# Substitutions in a nanobody against a YprB ribonuclease H-like protein

The target is a YprB ribonuclease H-like domain-containing protein from the Parcubacteria group, possibly just one domain of it.

Target sequence: MMSDMDKVVFDIETKNWFDEVGGREHLDRLDVSVVGVYSYADDAYRAYDETEFGELGKALQRANPLIGFYSKQFDVPVLAKYFNFSLAAVPHFDILEEVQKVLGRRVGLGVLAEANLGEGKFGKGADAVDMYRRGDMDALKRYCLQDVKVTKELFDAIRRDGYLWVPRRGMPQMEKAEIRYEELEEKQNALL

Starting nanobody, numbered sequentially along the chain: QVQLVESGGGLVQPGGSLRLSCAASGSLFSIYTVGWYRQAPGKQRELVAHISSDGGTRYADSVKGRFTISRDNAKNTVYLQMNSLKPEDTAVYYCNEGEGGNPKEILLREDGYGSWGQGTQVTVSS

Folding the sequences together gives this model.
Amino acid sequence: MMSDMDKVVFDIETKNWFDEVGGREHLDRLDVSVVGVYSYADDAYRAYDETEFGELGKALQRANPLIGFYSKQFDVPVLAKYFNFSLAAVPHFDILEEVQKVLGRRVGLGVLAEANLGEGKFGKGADAVDMYRRGDMDALKRYCLQDVKVTKELFDAIRRDGYLWVPRRGMPQMEKAEIRYEELEEKQNALL
Amino acid sequence: QVQLVESGGGLVQPGGSLRLSCAASGSLFSIYTVGWYRQAPGKQRELVAHISSDGGTRYADSVKGRFTISRDNAKNTVYLQMNSLKPEDTAVYYCNEGEGGNPKEILLREDGYGSWGQGTQVTVSS
Repeated sequence: MMSDMDKVVFDIETKNWFDEVGGREHLDRLDVSVVGVYSYADDAYRAYDETEFGELGKALQRANPLIGFYSKQFDVPVLAKYFNFSLAAVPHFDILEEVQKVLGRRVGLGVLAEANLGEGKFGKGADAVDMYRRGDMDALKRYCLQDVKVTKELFDAIRRDGYLWVPRRGMPQMEKAEIRYEELEEKQNALL
Repeated sequence: QVQLVESGGGLVQPGGSLRLSCAASGSLFSIYTVGWYRQAPGKQRELVAHISSDGGTRYADSVKGRFTISRDNAKNTVYLQMNSLKPEDTAVYYCNEGEGGNPKEILLREDGYGSWGQGTQVTVSS
């Protein structure tokens, strides 16, 4: 029985900025303030602060896959230092990586959300580091979970439709990025 | 596309003041974090100050209380008011889109910032 496996969407927020750690090449110096999660098994959103990262680690280890946006290149390297297991070894589905494989270019989460969901990333201009530093943890958690919601909805669109629409600045036509996701249930059934 | 141009540098005596300007061409200035940086000969470039889109400011410890960063969104300009200047403030000063803000968004910007301009020289000499 494979009922203890989950699909998990996640996103992180940091305590600090690249300007404070010597530039964008120093991911290892960024510190995590909160992690937002959506669990498909539980159909539930949860934000974890640092005191809860033990419970977070258990949730992430059950992920097959762990779903994110630019997560292999950003969220995973930044978050990895908080665990004694290899977060990189968890199976991952990175929506930006999949778009980049097809189109050869990057795109922001908010741009994809507007094009495919009819909504943008909330809080453009808002800063999670400032929320953290003033101690507004409720705002910070809501901000983080909004990106998790958008990421989850983009993943659902990929599962449903097999593609995302990807705009390009200054172009009237959007590009169609065909993206395949193989459901894990077929692989798990083959092992039984 | 946004281009940032520095101006306002010069030669000044210790204790003097200068006001640097960072003027943007383009329509998106009001949504960006803008930073002032400096580089003395043989040294690494360092953050001096930055100002976020919502007006939040941060300063390097070496300039706190002496420098003030501000922005005028109607003129697409960020200013660095430098008071009580010291010889160690001598450097080329650059403005750029700051790396203050959401780190993932900084890494994913479609329009490439990260090209440094020529800067503006500040020399503090007795």

All structures here, and all gains, losses and neutral effects, are computational estimates rather than measurements.

## N102S

N102 lies in CDR3 of the starting nanobody, the first reference, which cannot be placed reliably on the target. Changing it to serine is computed to be favorable, and this design becomes the reference. S102 only grazes target E13, too little contact to explain the gain.

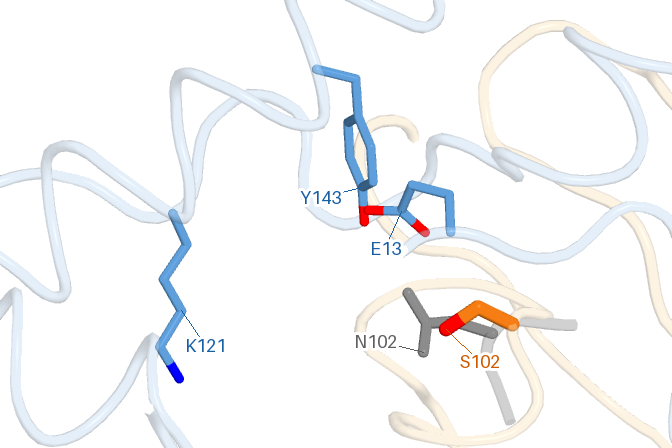
N102S near target E13, K121 and Y143, with the old side chain gray, the new one orange and target residues blue. In every panel, a dashed line is a polar contact in that particular model; the discussion ignores those that don't recur across predictions.

## R58H + G101M

In CDR2, R58 rests against target W17 and forms a salt bridge with D19. In CDR3, G101 brushes target W17, A126 and D127.

The modelled interface improves, and both substitutions are kept. H58 gives up the salt bridge but hydrogen-bonds to W17, while M101 lies against D127 and makes a backbone hydrogen bond with A126. Binder E97, E99 and D111 also engage target R169, G108 and Y70, respectively, although some contacts with target G125 disappear. Either substitution could be responsible.

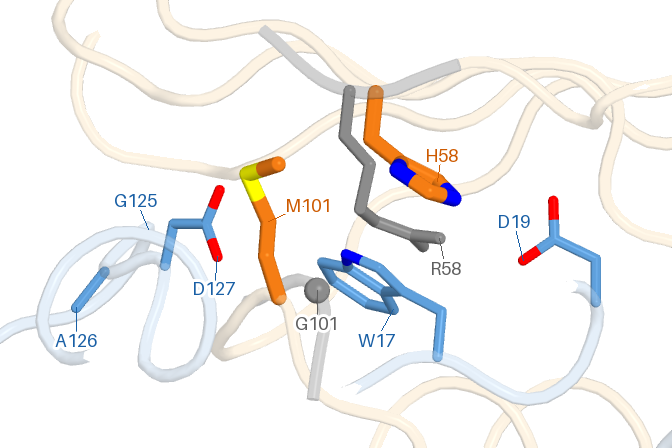
R58H + G101M with target W17, D19 and G125 to D127.

## I31P + S52K

I31 in CDR1 skims target K124 and G125, and S52 in CDR2 skims G125. This design is predicted to bind much more weakly, so the reference stands.

K52 gains a salt bridge with target D127, and P31 stays near G125. However, binder D61, E97 and P103 lose their contacts with target D19, R169 and W17, respectively. Proline's rigidity or lysine's length may disturb the fit.

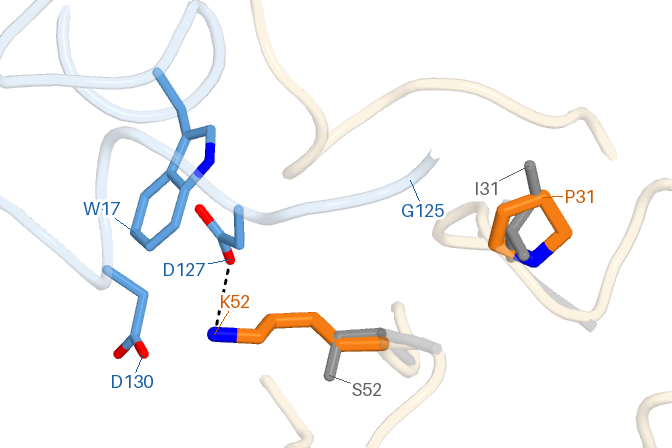
I31P + S52K with target W17, G125, D127 and D130, the old binder overlaid on the new pose.

## Y32E + L108R

Y32 in CDR1 lightly contacts target K124, and L108 in CDR3 leans on target Y70. The pair is computed to be unfavorable and is dropped.

E32 forms a salt bridge with K124, and R108 forms one with target D11. Yet the nanobody shifts, losing contacts with target D19 and G108. The new charge pairs may come at the cost of the overall fit.

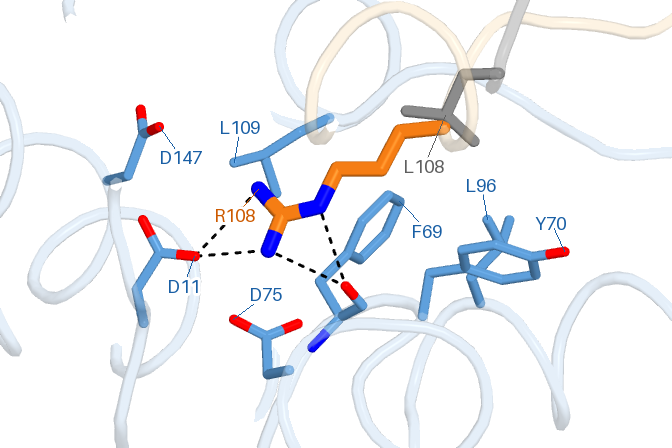
L108R among target D11, F69, Y70, D75, L96, L109 and D147.

## H58Y

Binder H58 lies against target W17 and hydrogen-bonds to it. With tyrosine here, the modelled interface deteriorates sharply, and histidine is retained.

No reliable binding geometry remains. Because this substitution stands alone, it shows that an aromatic ring is not enough: histidine's smaller size or its ring nitrogens probably matter.

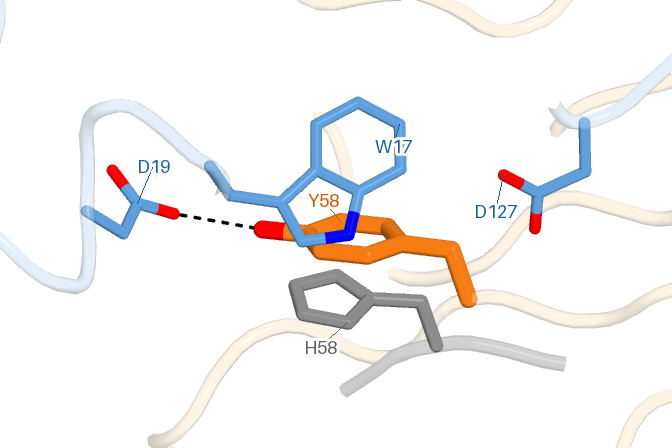
H58Y beside target W17, D19 and D127.

## E97Y + E99I + M101K + L107W

All four positions are in CDR3. E97 pairs with target R169, and E99 hydrogen-bonds to the backbone of target G110 and V111. M101 meets target A126 and D127, while L107 nestles against target F18, R24 and Y70.

The combination is computed to be strongly unfavorable and is discarded. The nanobody has no dependable placement. Losing the carboxylates or crowding the leucine site could each contribute.

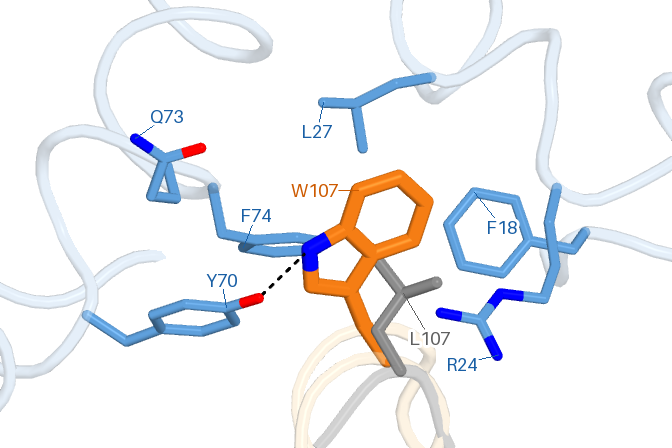
L107W with target F18, R24, L27, Y70, Q73 and F74.

## H58D + Y59H + E99W + Y113F

In CDR2, H58 engages target W17 and Y59 grazes D19. In CDR3, E99 binds the backbone of target G110 and V111, and Y113 rests on V107 and G108.

Much weaker binding is predicted, leaving the reference unchanged. The complex cannot be modelled with confidence. D58 would bring negative charge near target D19, and W99 cannot accept hydrogen bonds as glutamate does, but neither effect is isolated.

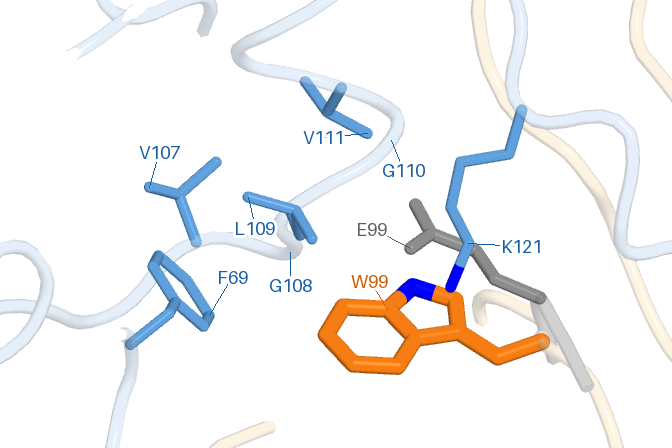
E99W with target F69, V107 to V111 and K121.

## E99A + S102G

Binder E99 contacts target G108 and hydrogen-bonds to the backbone of G110 and V111, while S102 just reaches W17. The modelled interface deteriorates, and neither substitution is kept.

Both smaller residues lack persistent target contacts, and the nanobody moves, breaking bonds to target D19, A126 and R169. Removing the glutamate anchor is a plausible cause, as is added loop flexibility from glycine.

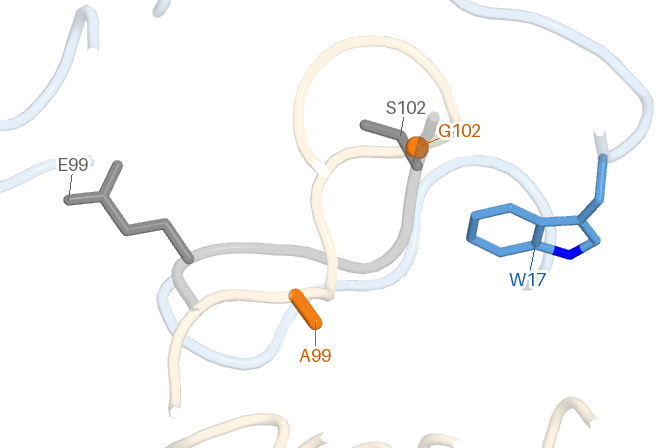
E99A + S102G near target W17, the old binder overlaid on the new pose.

## S102M + P103A

Binder S102 brushes target W17, while P103 sits among W17, F18, L30 and F74. This design is predicted to bind more weakly and is set aside.

M102 reaches target Y143, but A103 keeps only F18 and F74, and hydrogen bonds to target D19 and R169 are lost. Proline may both fill this hydrophobic site and brace CDR3, though methionine could share the blame.

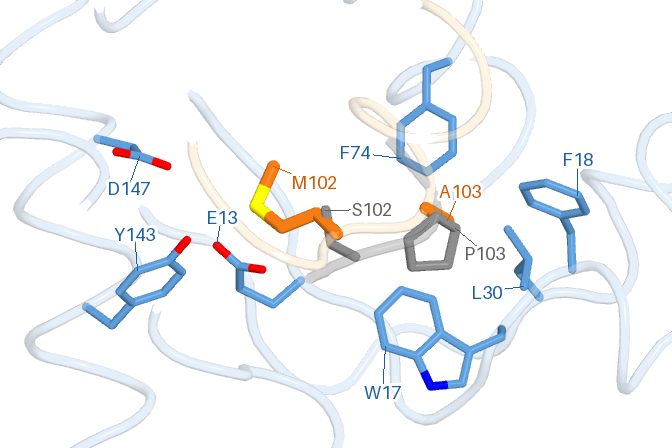
S102M + P103A with target E13, W17, F18, L30, F74, Y143 and D147.

## M101F + E105Y + I106V + E110L

Within CDR3, M101 contacts target A126 and D127, and E105 has no lasting partner. I106 lies against target W17, and E110 forms a salt bridge with R24.

Together the substitutions are computed to be favorable, giving a new reference. F101 makes backbone hydrogen bonds with target A126 and A128. Y105 meets target F69 and L109 and hydrogen-bonds to D147, while V106 and L110 both reach target F18. Broader nonpolar contact and less negative charge near target acids may outweigh the lost salt bridge.

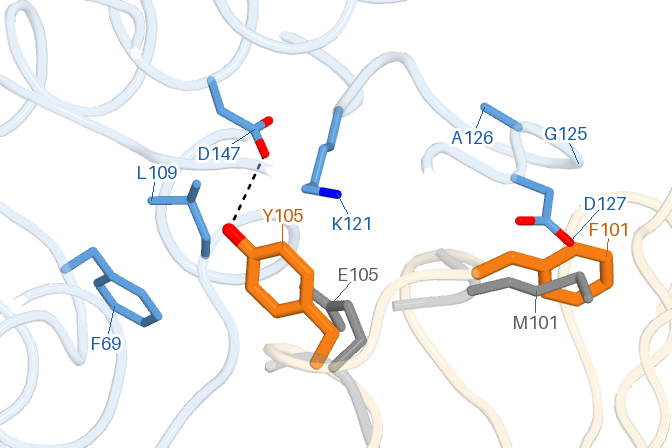
M101F + E105Y with target F69, L109, K121, G125 to D127 and D147.

## G56Y + L108M

G56 in CDR2 makes no consistent target contact, and L108 in CDR3 touches target Y70 and L96. Tighter binding is predicted, and this design becomes the reference.

Y56 covers target A126 and D127, while M108 settles against F69 and Y70. Binder F101 gains contact with target W17, and D61 regains its backbone hydrogen bond to target D19, although Y105 leaves target F69. The added ring and the flexible methionine may both improve the fit.

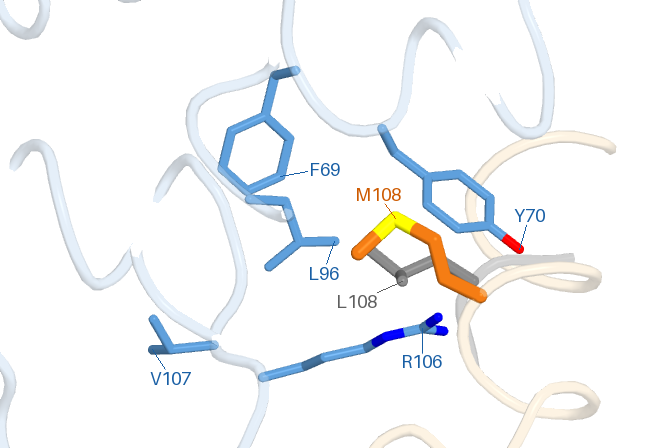
L108M with target F69, Y70, L96, R106 and V107.

## F101M + L110Y

Binder F101 spans target W17, G125 and D127 and makes a backbone hydrogen bond with K124. Binder L110 lies along target R24. The modelled interface deteriorates, so the reference holds.

M101 retains only D127, while Y110 still meets R24. Binder Y32 and Y56 lose contact with target K121 and A126, respectively. Methionine seems to bridge this site less well than phenylalanine, though Y110 may also contribute.

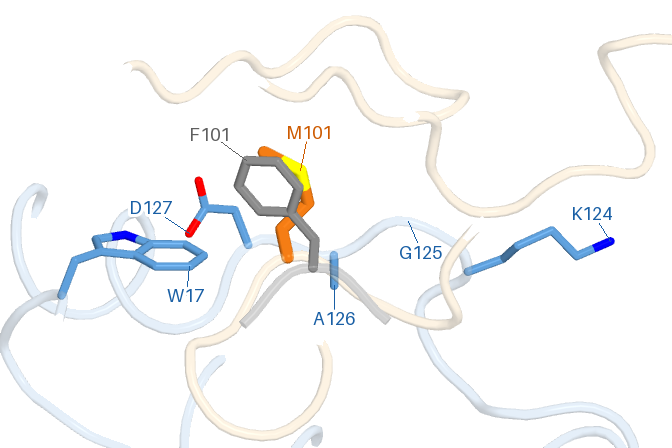
F101M with target W17 and K124 to D127.

## F101M + V106I

Binder F101 again starts between target W17 and the K124 to D127 loop, and V106 rests on target F18. This pair is computed to be unfavorable and is not adopted.

M101 and I106 make only glancing contacts, and binder S52 loses its hydrogen bond to target G125. Both designs that restore methionine fare worse, which supports a preference for the ring at 101 without isolating it.

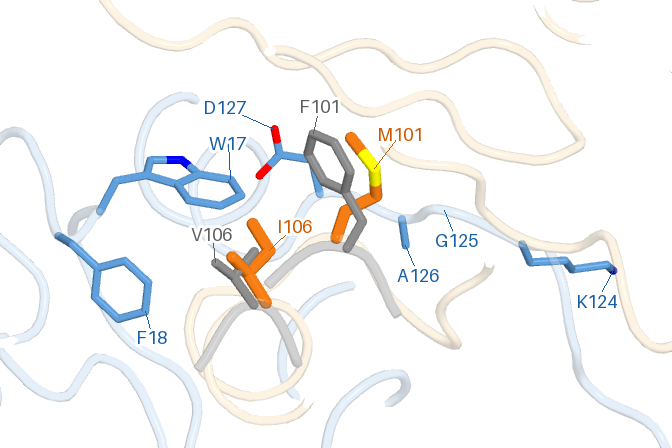
F101M + V106I with target W17, F18 and K124 to D127.

## F101I + K104R + L107D + L110Y

In CDR3, F101 contacts target W17 and the loop around G125. K104 forms salt bridges with target D11 and D75 and hydrogen-bonds to the F69 backbone. L107 touches target R24, L27 and Y70, and L110 touches R24.

The design is predicted to bind far more weakly and is dropped. No trustworthy pose emerges. Aspartate is probably costly at the largely nonpolar 107 site, and arginine may not fit where lysine does, but the effects cannot be separated.

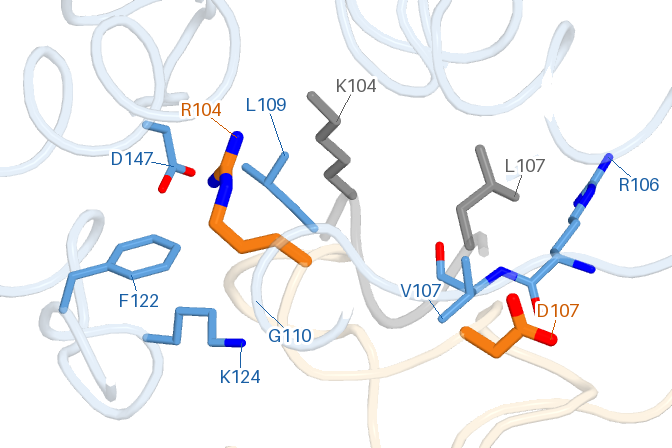
K104R + L107D overlaid on the earlier pose, with target R106, V107, L109, G110, F122, K124 and D147.

## S102T + D111N

Binder S102 grazes target W17. Binder D111 hydrogen-bonds to target Y70 and, through its backbone, to R106. The modelled interface deteriorates severely, and the reference stays.

Neither new residue holds a target contact, and the pose shifts, loosening contacts with target W17 and F74. Asparagine is a weaker hydrogen-bond acceptor than aspartate, and branched threonine may strain the loop.

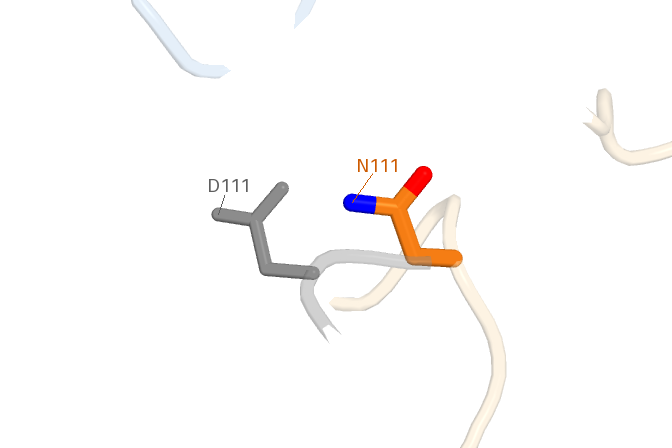
S102T + D111N, shown at D111N with the old binder overlaid on the new pose and no target residue near enough to draw.

## F29L + L110Y

F29 in CDR1 makes a backbone hydrogen bond to target K121, and L110 in CDR3 leans on target R24. The result is computed to be strongly unfavorable, and both substitutions are discarded.

L29 disengages, while Y110 stays on R24. As with F101M + L110Y, binder Y32 and Y56 lose target K121 and A126, hinting that Y110 unsettles distant contacts. The F29 ring may also support the shape of CDR1.

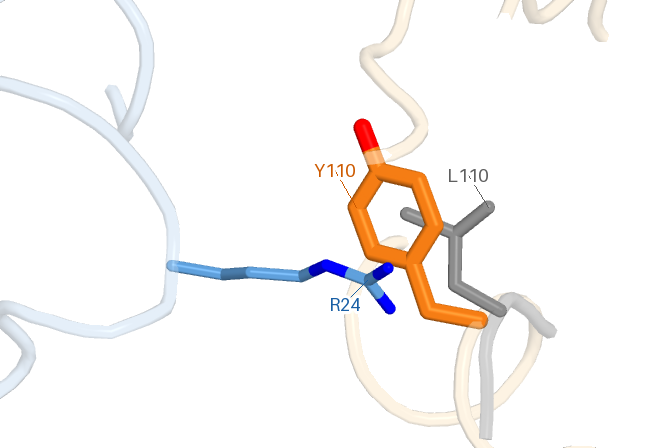
L110Y beside target R24.

## D54T + G100L

D54 in CDR2 rests against target G125, and G100 in CDR3 just reaches target K124. Predicted binding weakens greatly, so the reference is retained.

The nanobody can no longer be positioned with confidence. The modest original contacts do not explain this, though leucine may lack room or restrict a backbone turn that glycine allows.

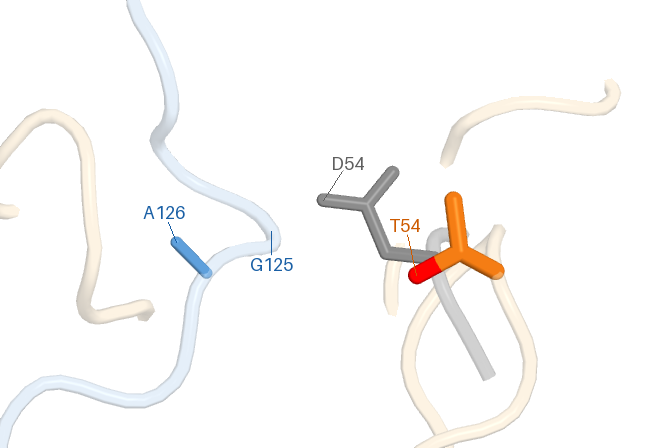
D54T overlaid on the earlier pose, with target G125 and A126.

## What the predictions favor

The best design is the reference established by G56Y + L108M. It carries G56Y + R58H + G101F + N102S + E105Y + I106V + L108M + E110L relative to the start, and has a confidently modelled, far more favorable interface.

Final nanobody: QVQLVESGGGLVQPGGSLRLSCAASGSLFSIYTVGWYRQAPGKQRELVAHISSDGYTHYADSVKGRFTISRDNAKNTVYLQMNSLKPEDTAVYYCNEGEGFSPKYVLMRLDGYGSWGQGTQVTVSS

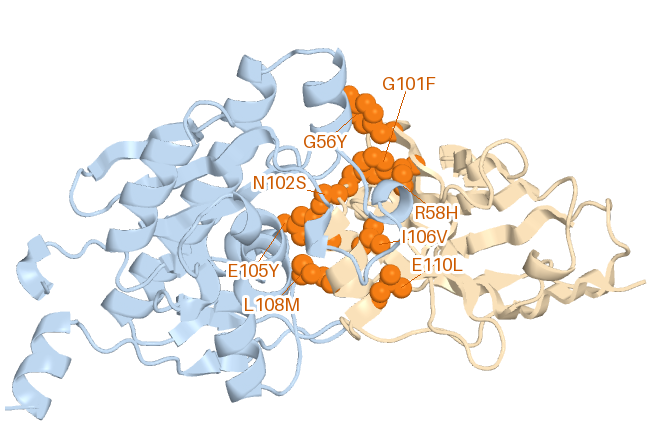
The final complex, with the target pale blue, the binder pale orange and side chains that differ from the start as orange spheres.

The predictions favor a close fit around target W17 and F18, supplied by binder H50, H58, F101, P103 and V106. Histidine at 58 has the most direct support. Aromatic rings at binder 56 and 101 appear to suit the target loop from G125 to D127, while nonpolar L107, M108 and L110 cover target R24, L27, F69 and Y70.

Polar anchors complete the modelled interface. Binder K104 supplies positive charge to target D11 and D75, binder D111 hydrogen-bonds to target Y70, and binder Y113 bonds to the backbone of target G108. Every design that replaces binder E99 fares worse.

The predictions argue against tyrosine at binder position 58 and, less directly, against tyrosine at 110, a bulky or charged replacement for L107, and loss of G100 or P103. New salt bridges at 32, 52 and 108 appear only in unfavorable designs, suggesting that an added charge pair is worth less here than preserving the existing fit.